Editing a nanobody against a heme-binding protein, trial by trial

The target is a heme-binding protein from Pseudomonadota, and the binder is a nanobody. Both chains are numbered sequentially from their first residue.

Target sequence: MKTLLPLTLLAASLPALAAQPDILPVKQIGLELARDIAMASVEACRKDGYNVSAVVIDRAGNLQVAMRDSLAARHTLEIAERKAGMAVMSGSDSGEFRATRADIRPELNPINGLIVMDGALPIRAAGSLIGAVGVSGAPGGDKDRACAAAALSKVEERLEFAM

Starting binder sequence: QVQLQESGGGLVQAGGSLRLSCAVSGSTSNIFSLDWYRQAPGKQRELVASLIFDIETDYADSVKGRFTITRDNAKNTVYLQMNSLKPEDTAVYYCHAQKFLGPRSFKSVNYWGQGTQVTVSS

Computed backbone of the complex, before any changes:
Amino acid sequence: MKTLLPLTLLAASLPALAAQPDILPVKQIGLELARDIAMASVEACRKDGYNVSAVVIDRAGNLQVAMRDSLAARHTLEIAERKAGMAVMSGSDSGEFRATRADIRPELNPINGLIVMDGALPIRAAGSLIGAVGVSGAPGGDKDRACAAAALSKVEERLEFAM
Amino acid sequence: QVQLQESGGGLVQAGGSLRLSCAVSGSTSNIFSLDWYRQAPGKQRELVASLIFDIETDYADSVKGRFTITRDNAKNTVYLQMNSLKPEDTAVYYCHAQKFLGPRSFKSVNYWGQGTQVTVSS
Repeated sequence: MKTLLPLTLLAASLPALAAQPDILPVKQIGLELARDIAMASVEACRKDGYNVSAVVIDRAGNLQVAMRDSLAARHTLEIAERKAGMAVMSGSDSGEFRATRADIRPELNPINGLIVMDGALPIRAAGSLIGAVGVSGAPGGDKDRACAAAALSKVEERLEFAM
Repeated sequence: QVQLQESGGGLVQAGGSLRLSCAVSGSTSNIFSLDWYRQAPGKQRELVASLIFDIETDYADSVKGRFTITRDNAKNTVYLQMNSLKPEDTAVYYCHAQKFLGPRSFKSVNYWGQGTQVTVSS
């Protein structure tokens, strides 16, 4: 009698781990925050004399905002978007990913929306990945990343207190 | 098809310089990147330097400030200028090209040269 009651309670809790709900909620970055991050990235690079493109993609890797400073080279938009793609896919700084996985660059770079290069950062709101920002056009991917980092610092409170 | 032929490898003393060349021929439209990789015995092949869309460069941290990738479009040749060479730079160096099959295609092809040996003695 006493052993059947605990086993019944334990057995009832285990099967739920095997299935996801049919509909999953996900957090997505809003347009105005994405716009402000992209613009702040361009502005941060301008302060150092660099003409760049800044691109924000959402959690799914879809283009949300693209900005090319007037004198930035044509292809910097595509490079920035693909850098951001690496940051969303890996969930990490694209430069950190490059440092650890340069060996698979030939396999990843052909994939539309990816490039194994420094210059992009994930965007997190209260720990949740909501997108990424990529920058291209500064003289080195580390300088591109610094512009993105300055932009994220500028919106830090909006990311911390997002609900 | 893209053909890649490396040259300029050899033996050099530590602290010295060497310039590698890669002649690029064949169908060169839609090239996304031209790159240098290296592989030391018993190690994984690693990316050394990249030239992307002929405008953006990227370097491994271990060579940044010492190596420079450039292209001479008139000669269809990509160079790796290697300065302040160290024994750790000893490897076979490979020229590499990545070419997309069309605009915004997620399909591409990779082309590799046969490699050139660089040996840096202490």

Every structure and every binding outcome below is computed, not measured; plausible as they may be, they remain predictions.

Problem: Trial 1 makes Q98->N in CDR3. Is the binder predicted to bind better or worse after this edit?

Solution: Better, by the prediction, so N98 joins the parent sequence. The starting design has no dependable modelled pose, which leaves no old contacts to compare. In the new model, binder N98 only grazes target P106, N109 and P110. Asparagine is a shorter amide than glutamine and may fit more easily here, but such light contacts don't really explain the gain.

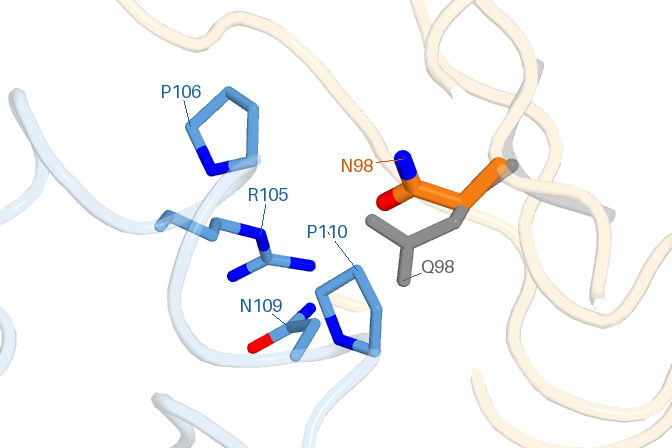
Close-up of Q98->N near target residues R105, P106, N109 and P110, with the old side chain in gray, the new one in orange and the target in blue. Each close-up shows one of several predicted models, with close polar atoms joined by dashes; some don't hold up in repeat predictions, and the text doesn't count them.

Problem: Trial 2 combines F32->M in CDR1 with F106->Y + S108->G in CDR3. Could these edits be expected to boost the avidity of the binder for the target?

Solution: Yes, the prediction is that they boost binding, and all three are carried forward. Residue 32 moves from target N109 and P110 to R82 and N109. Residue 106 trades side-chain packing on N112 for a backbone-to-backbone hydrogen bond with it, and residue 108 makes the same kind of trade at P110. Glycine's lack of a side chain may help the backbone come close, though the trial can't say which edit matters most.

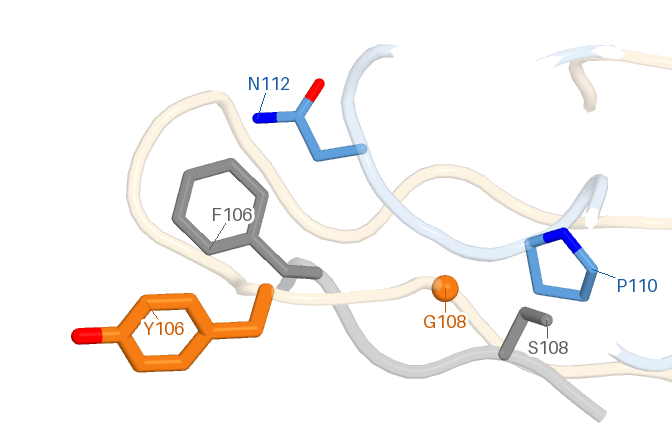
Close-up of F106->Y + S108->G beside target residues P110 and N112.

Problem: Trial 3 tests D58->E in CDR2. True or false: relative to the parent sequence, this edit is predicted to favor binding to the target.

Solution: False; it is predicted to disfavor binding strongly, and D58 stays. In the parent, D58 forms salt bridges with target R98 and R105 and packs against M117. With E58, the model finds no trustworthy pose. Glutamate has the same charge but a longer side chain, so the extra length is the likely suspect.

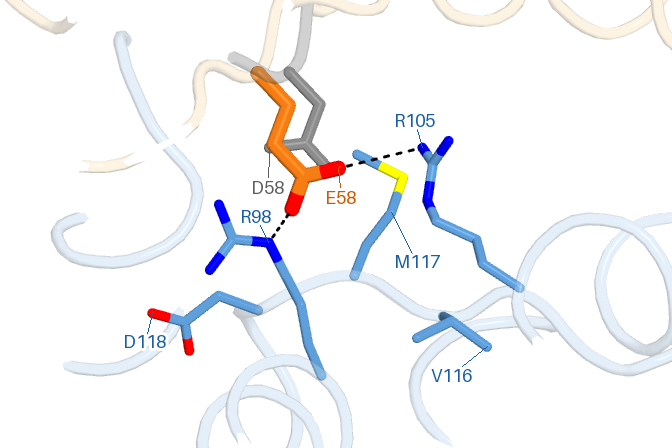
Close-up of D58->E near target residues R98, R105, V116, M117 and D118.

Problem: Trial 4 introduces G108->Y in CDR3. What happens to predicted affinity for the target?

Solution: Predicted affinity falls sharply, and the parent keeps G108. That glycine pairs backbone to backbone with target P110; once tyrosine replaces it, no reliable pose remains. The probable reason is size: a large ring is put where there was no side chain at all.

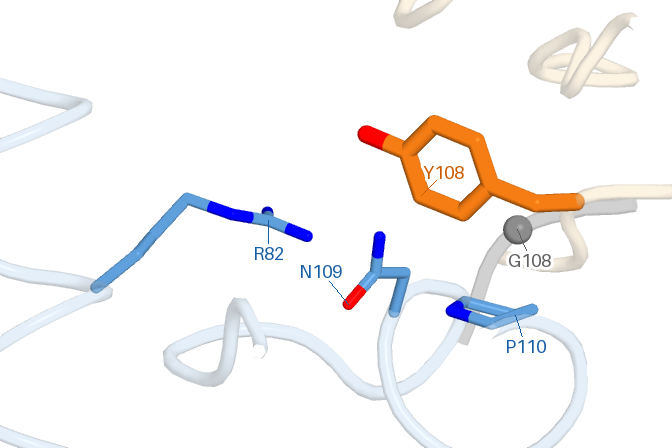
Close-up of G108->Y near target residues R82, N109 and P110.

Problem: Trial 5 makes F53->N in CDR2. We are trying to decide which designs to keep, so should this variant be expected to bind the target worse than the parent sequence?

Solution: Yes, far worse according to the prediction, so F53 remains. The phenylalanine lies against target H75, E78 and I79. The asparagine variant has no pose the model can stand behind. A small polar side chain can't replace the hydrophobic surface of an aromatic ring, which probably accounts for the loss.

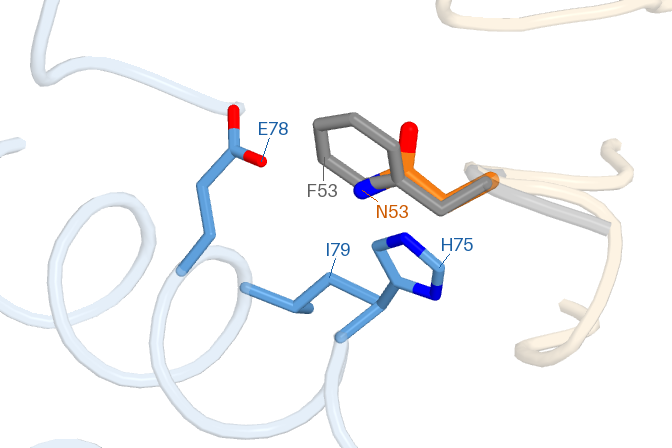
Close-up of F53->N beside target residues H75, E78 and I79.

Problem: Trial 6 returns to CDR3 with Y106->F. Is the binder predicted to bind better or worse?

Solution: Better, the model suggests, and F106 enters the parent sequence. The backbone pairing with target N112 is kept, while the side chain now packs on I111. Losing the hydroxyl makes the ring less polar, which plausibly suits an isoleucine neighbor.

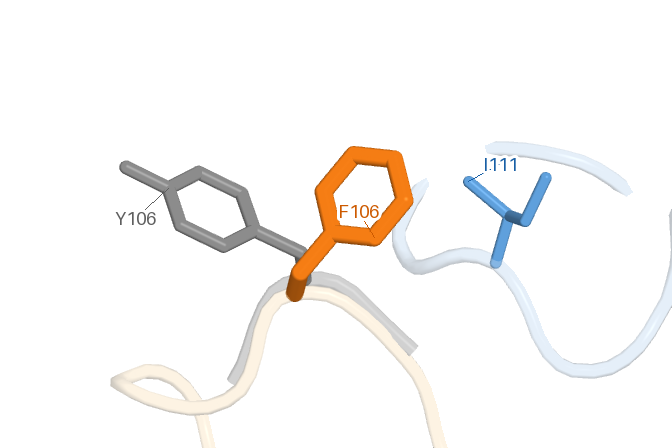
Close-up of Y106->F next to target residue I111.

Problem: Trial 7 tries F106->N at the same position. Could it be expected to boost the avidity of the binder for the target?

Solution: No, the edit is predicted to weaken binding, and F106 is retained. N106 has no lasting contact with the target: both the packing on I111 and the backbone bond to N112 disappear. Elsewhere, binder D58 loses its packing on M117 and K107 its packing on I111. Asparagine is too small and polar to stand in for the phenylalanine, a likely part of the cause.

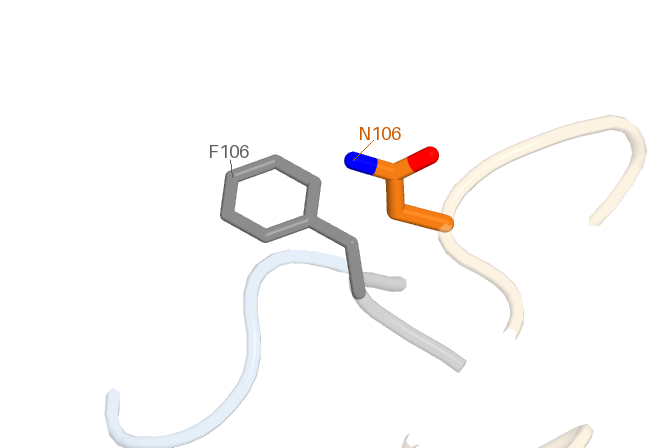
Close-up of F106->N, with the old binder laid onto the new pose and no target residue close enough to be drawn.

Problem: Trial 8 pairs M32->E in CDR1 with D58->R in CDR2. True or false: relative to the parent sequence, these edits are predicted to favor binding to the target.

Solution: False; the predicted loss is large, and neither edit is kept. The parent's M32 packs on target R82 and N109, and its D58 bridges R98 and R105. The double variant gives no pose worth trusting. An arginine at 58 would bring positive charge towards two target arginines, so repulsion may well contribute, but the two edits weren't separated.

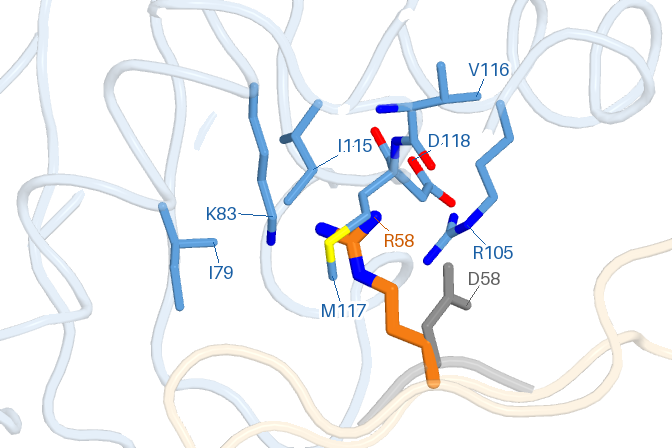
Close-up of D58->R, laid onto the earlier design's pose, with target residues I79, K83, R105, I115, V116, M117 and D118.

Problem: Trial 9 joins F100->Y + F106->R, both in CDR3. What happens to predicted affinity for the target?

Solution: Predicted affinity rises, and both edits are carried forward. The contacts don't show why. F100 packs on target N112, whereas Y100 only lightly meets R82 and N112. R106 gives up the packing on I111 but keeps the backbone bond to N112. The gain belongs to the pair, and this trial can't divide it.

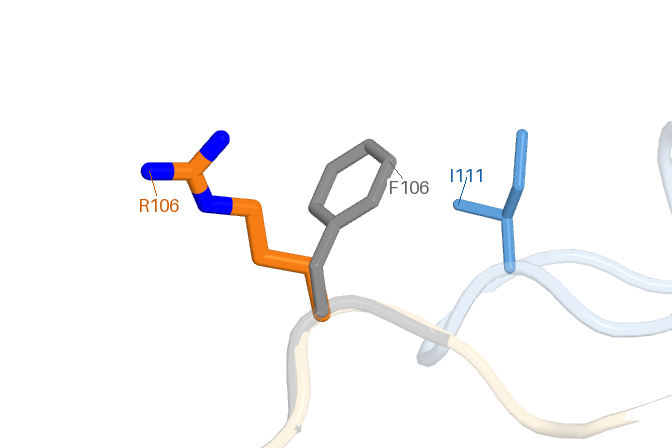
Close-up of F106->R near target residue I111.

Problem: Trial 10 makes S50->G in CDR2. Should this variant be expected to bind the target worse than the parent sequence?

Solution: No, about the same, as far as the model can tell; the parent keeps S50. The serine hydrogen-bonds to target R105, while glycine, with no side chain to offer, just brushes it. That bond seems to add little, perhaps because the charged D58 already holds R105.

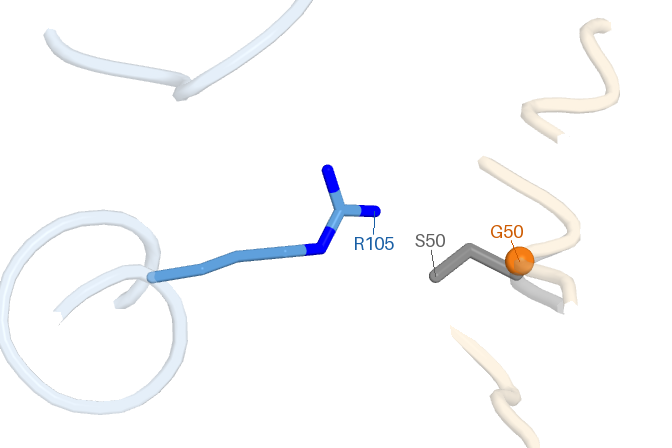
Close-up of S50->G beside target residue R105.

Problem: Trial 11 combines E56->K in CDR2 with K107->R in CDR3. Is the binder predicted to bind better or worse?

Solution: Worse, and by a wide margin in the prediction, so the parent is unchanged. E56 has a salt bridge to target K83, a hydrogen bond to S136 and packing on I79 and M117, despite lying near the like-charged D144. K56 bridges D144 instead and bonds to the backbone of A138, but now sits near K83 with matching charge. R107 keeps I111 and loses P110, and binder I55 loses T76. The charge reversal at 56 may be the larger problem, though the edits came together.

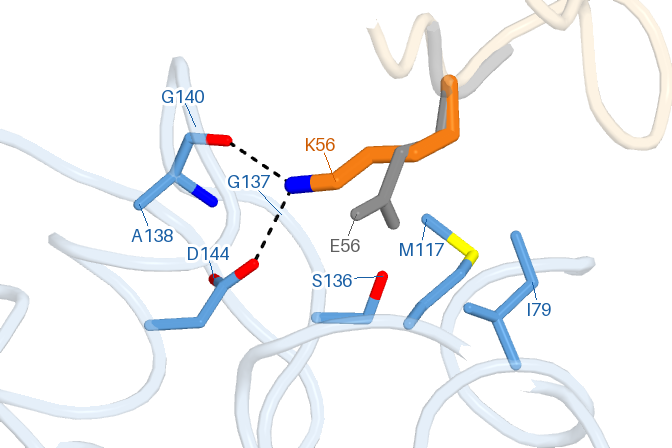
Close-up of E56->K with target residues I79, M117, S136, G137, A138, G140 and D144.

Problem: Trial 12 makes R106->F in CDR3, leaving Y100 in place. Could it be expected to boost the avidity of the binder for the target?

Solution: No, predicted binding stays about level, and R106 stays in the parent. Phenylalanine regains packing on target I111, and the backbone bond to N112 holds with either residue. That shared bond may be why the model is indifferent to the swap.

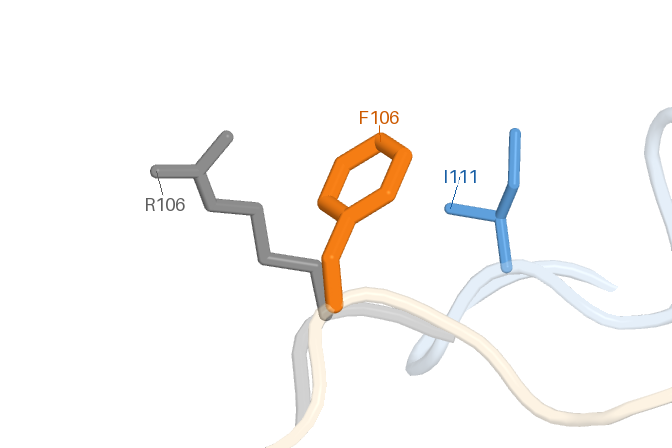
Close-up of R106->F near target residue I111.

Problem: Trial 13 pairs D58->E in CDR2 with G108->F in CDR3. True or false: relative to the parent sequence, these edits are predicted to favor binding to the target.

Solution: False; binding is predicted to be much weaker, and the parent stands. E58 keeps its salt bridges to target R98 and R105 but loses M117. F108 packs on R82 and I115, at the cost of the backbone bond to P110. The whole pose shifts: M32 leaves R82 and N109 for I79, I52 loses I79, and framework residue R45 picks up D103 and P106. Bulk at 108 is a likely contributor, though not an isolated one.

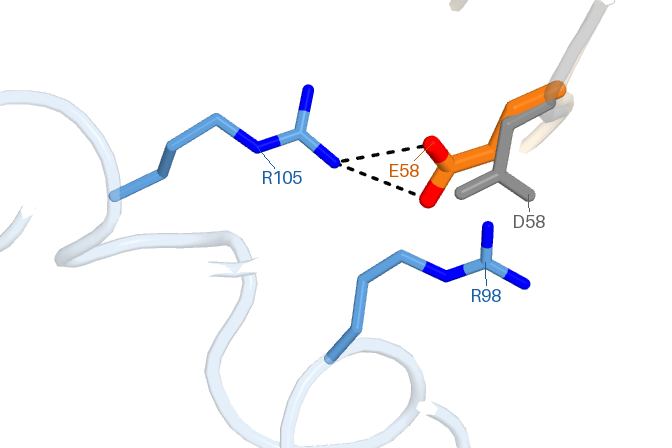
Close-up of D58->E, with the old binder laid onto the new pose, near target residues R98 and R105.

Problem: Trial 14 makes K99->R + Y100->F + R106->Y, all in CDR3. What happens to predicted affinity for the target?

Solution: Predicted affinity falls, and none of the three is adopted. The contacts offer no explanation: residue 99 has no steady target contact before or after, residue 100 still lightly touches R82 and N112, and residue 106 keeps its backbone bond to N112.

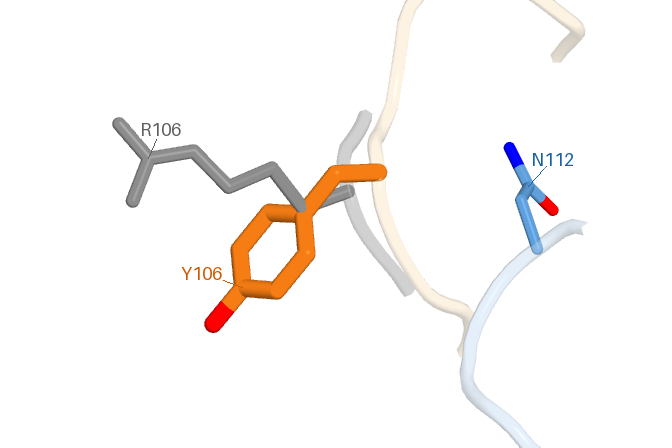
Close-up of R106->Y near target residue N112.

Problem: Trial 15 combines F53->W + D58->E, both in CDR2. Should this variant be expected to bind the target worse than the parent sequence?

Solution: Yes, worse in the prediction, so F53 and D58 both stay. On paper little is lost. W53 still packs on target H75, E78 and I79 and adds a hydrogen bond to E78, while E58 keeps the salt bridges to R98 and R105 and the packing on M117. The listed contacts therefore don't account for the drop; the larger side chains may simply fit less well.

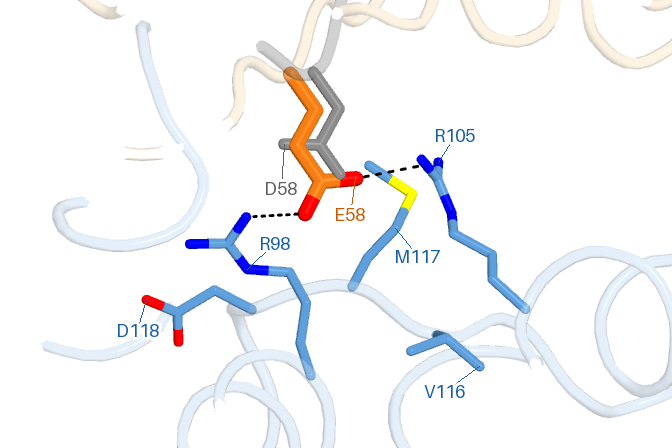
Close-up of D58->E with target residues R98, R105, V116, M117 and D118.

Problem: Trial 16 makes Y100->F + R106->Y + N110->S in CDR3. Is the binder predicted to bind better or worse?

Solution: Worse, according to the model, and the parent sequence is kept. F100 packs on target N112, and Y106 adds I111 to its backbone bond with N112. Against that, N110's side-chain hydrogen bond to the backbone of P106 shrinks to a light touch by S110, and M32 loses N109. The shorter serine may not reach as well, but three edits share the result.

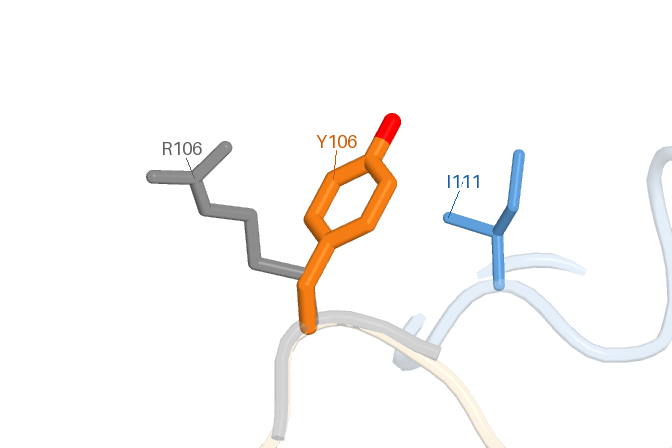
Close-up of R106->Y beside target residue I111.

Problem: Trial 17 tests N110->Y alone, in CDR3. Could it be expected to boost the avidity of the binder for the target?

Solution: No, the edit is predicted to weaken binding severely, and N110 stays. Tyrosine packs on target P110 but gives up the hydrogen bond to the backbone of P106. N98 gains a bond to the backbone of N109, while D58 loses M117. Tyrosine's bulk probably can't do the job of a compact amide here.

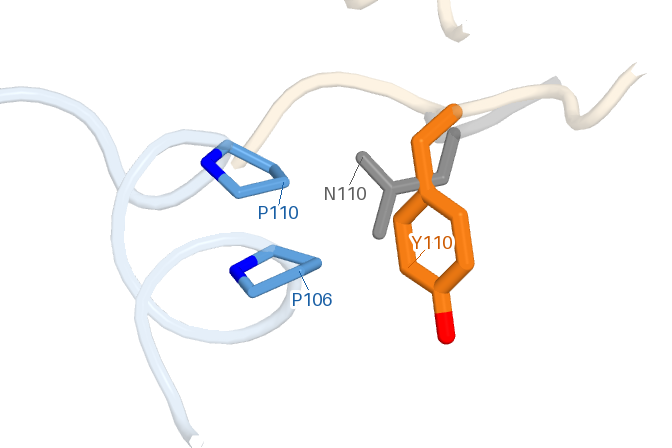
Close-up of N110->Y near target residues P106 and P110.

The best design overall is the parent sequence that emerged from trial 9, carrying M32, N98, Y100, R106 and G108. It is predicted to bind far better than the starting design, with a confident modelled interface.

Final binder sequence: QVQLQESGGGLVQAGGSLRLSCAVSGSTSNIMSLDWYRQAPGKQRELVASLIFDIETDYADSVKGRFTITRDNAKNTVYLQMNSLKPEDTAVYYCHANKYLGPRSRKGVNYWGQGTQVTVSS

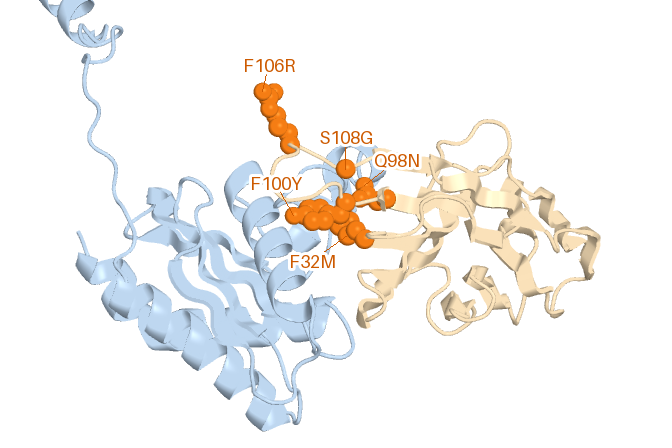
The whole final complex, with the target in pale blue, the binder in pale orange and the side chains that differ from the start as orange spheres.

What does this target want from a binder? In CDR2, the predictions favor a hydrophobic patch, with I52, F53 and I55 lying against target residues such as I79. Position 53 calls for an aromatic: asparagine fares far worse, and tryptophan brought no gain in its one trial, alongside D58->E.

Beside that patch the target offers positive charges, so acidic side chains suit it. D58 meets R98 and R105, and E56 meets K83. At 58, aspartate is the favored length, since glutamate alone carries a large predicted cost. Basic residues at 56 or 58 look unwise, although each was tried only with a second edit.

CDR3 works largely through its backbone, against N112 and P110. Position 108 should stay glycine, as large aromatics there go with heavy predicted losses. Position 106 is more forgiving: arginine and phenylalanine come out level, but asparagine does worse. Position 110 favors asparagine, which reaches the backbone of P106; tyrosine is a poor substitute, and serine is doubtful. M32, N98 and Y100 accompany predicted gains, but only N98 was tested by itself, and its contacts are too light to say why it helps.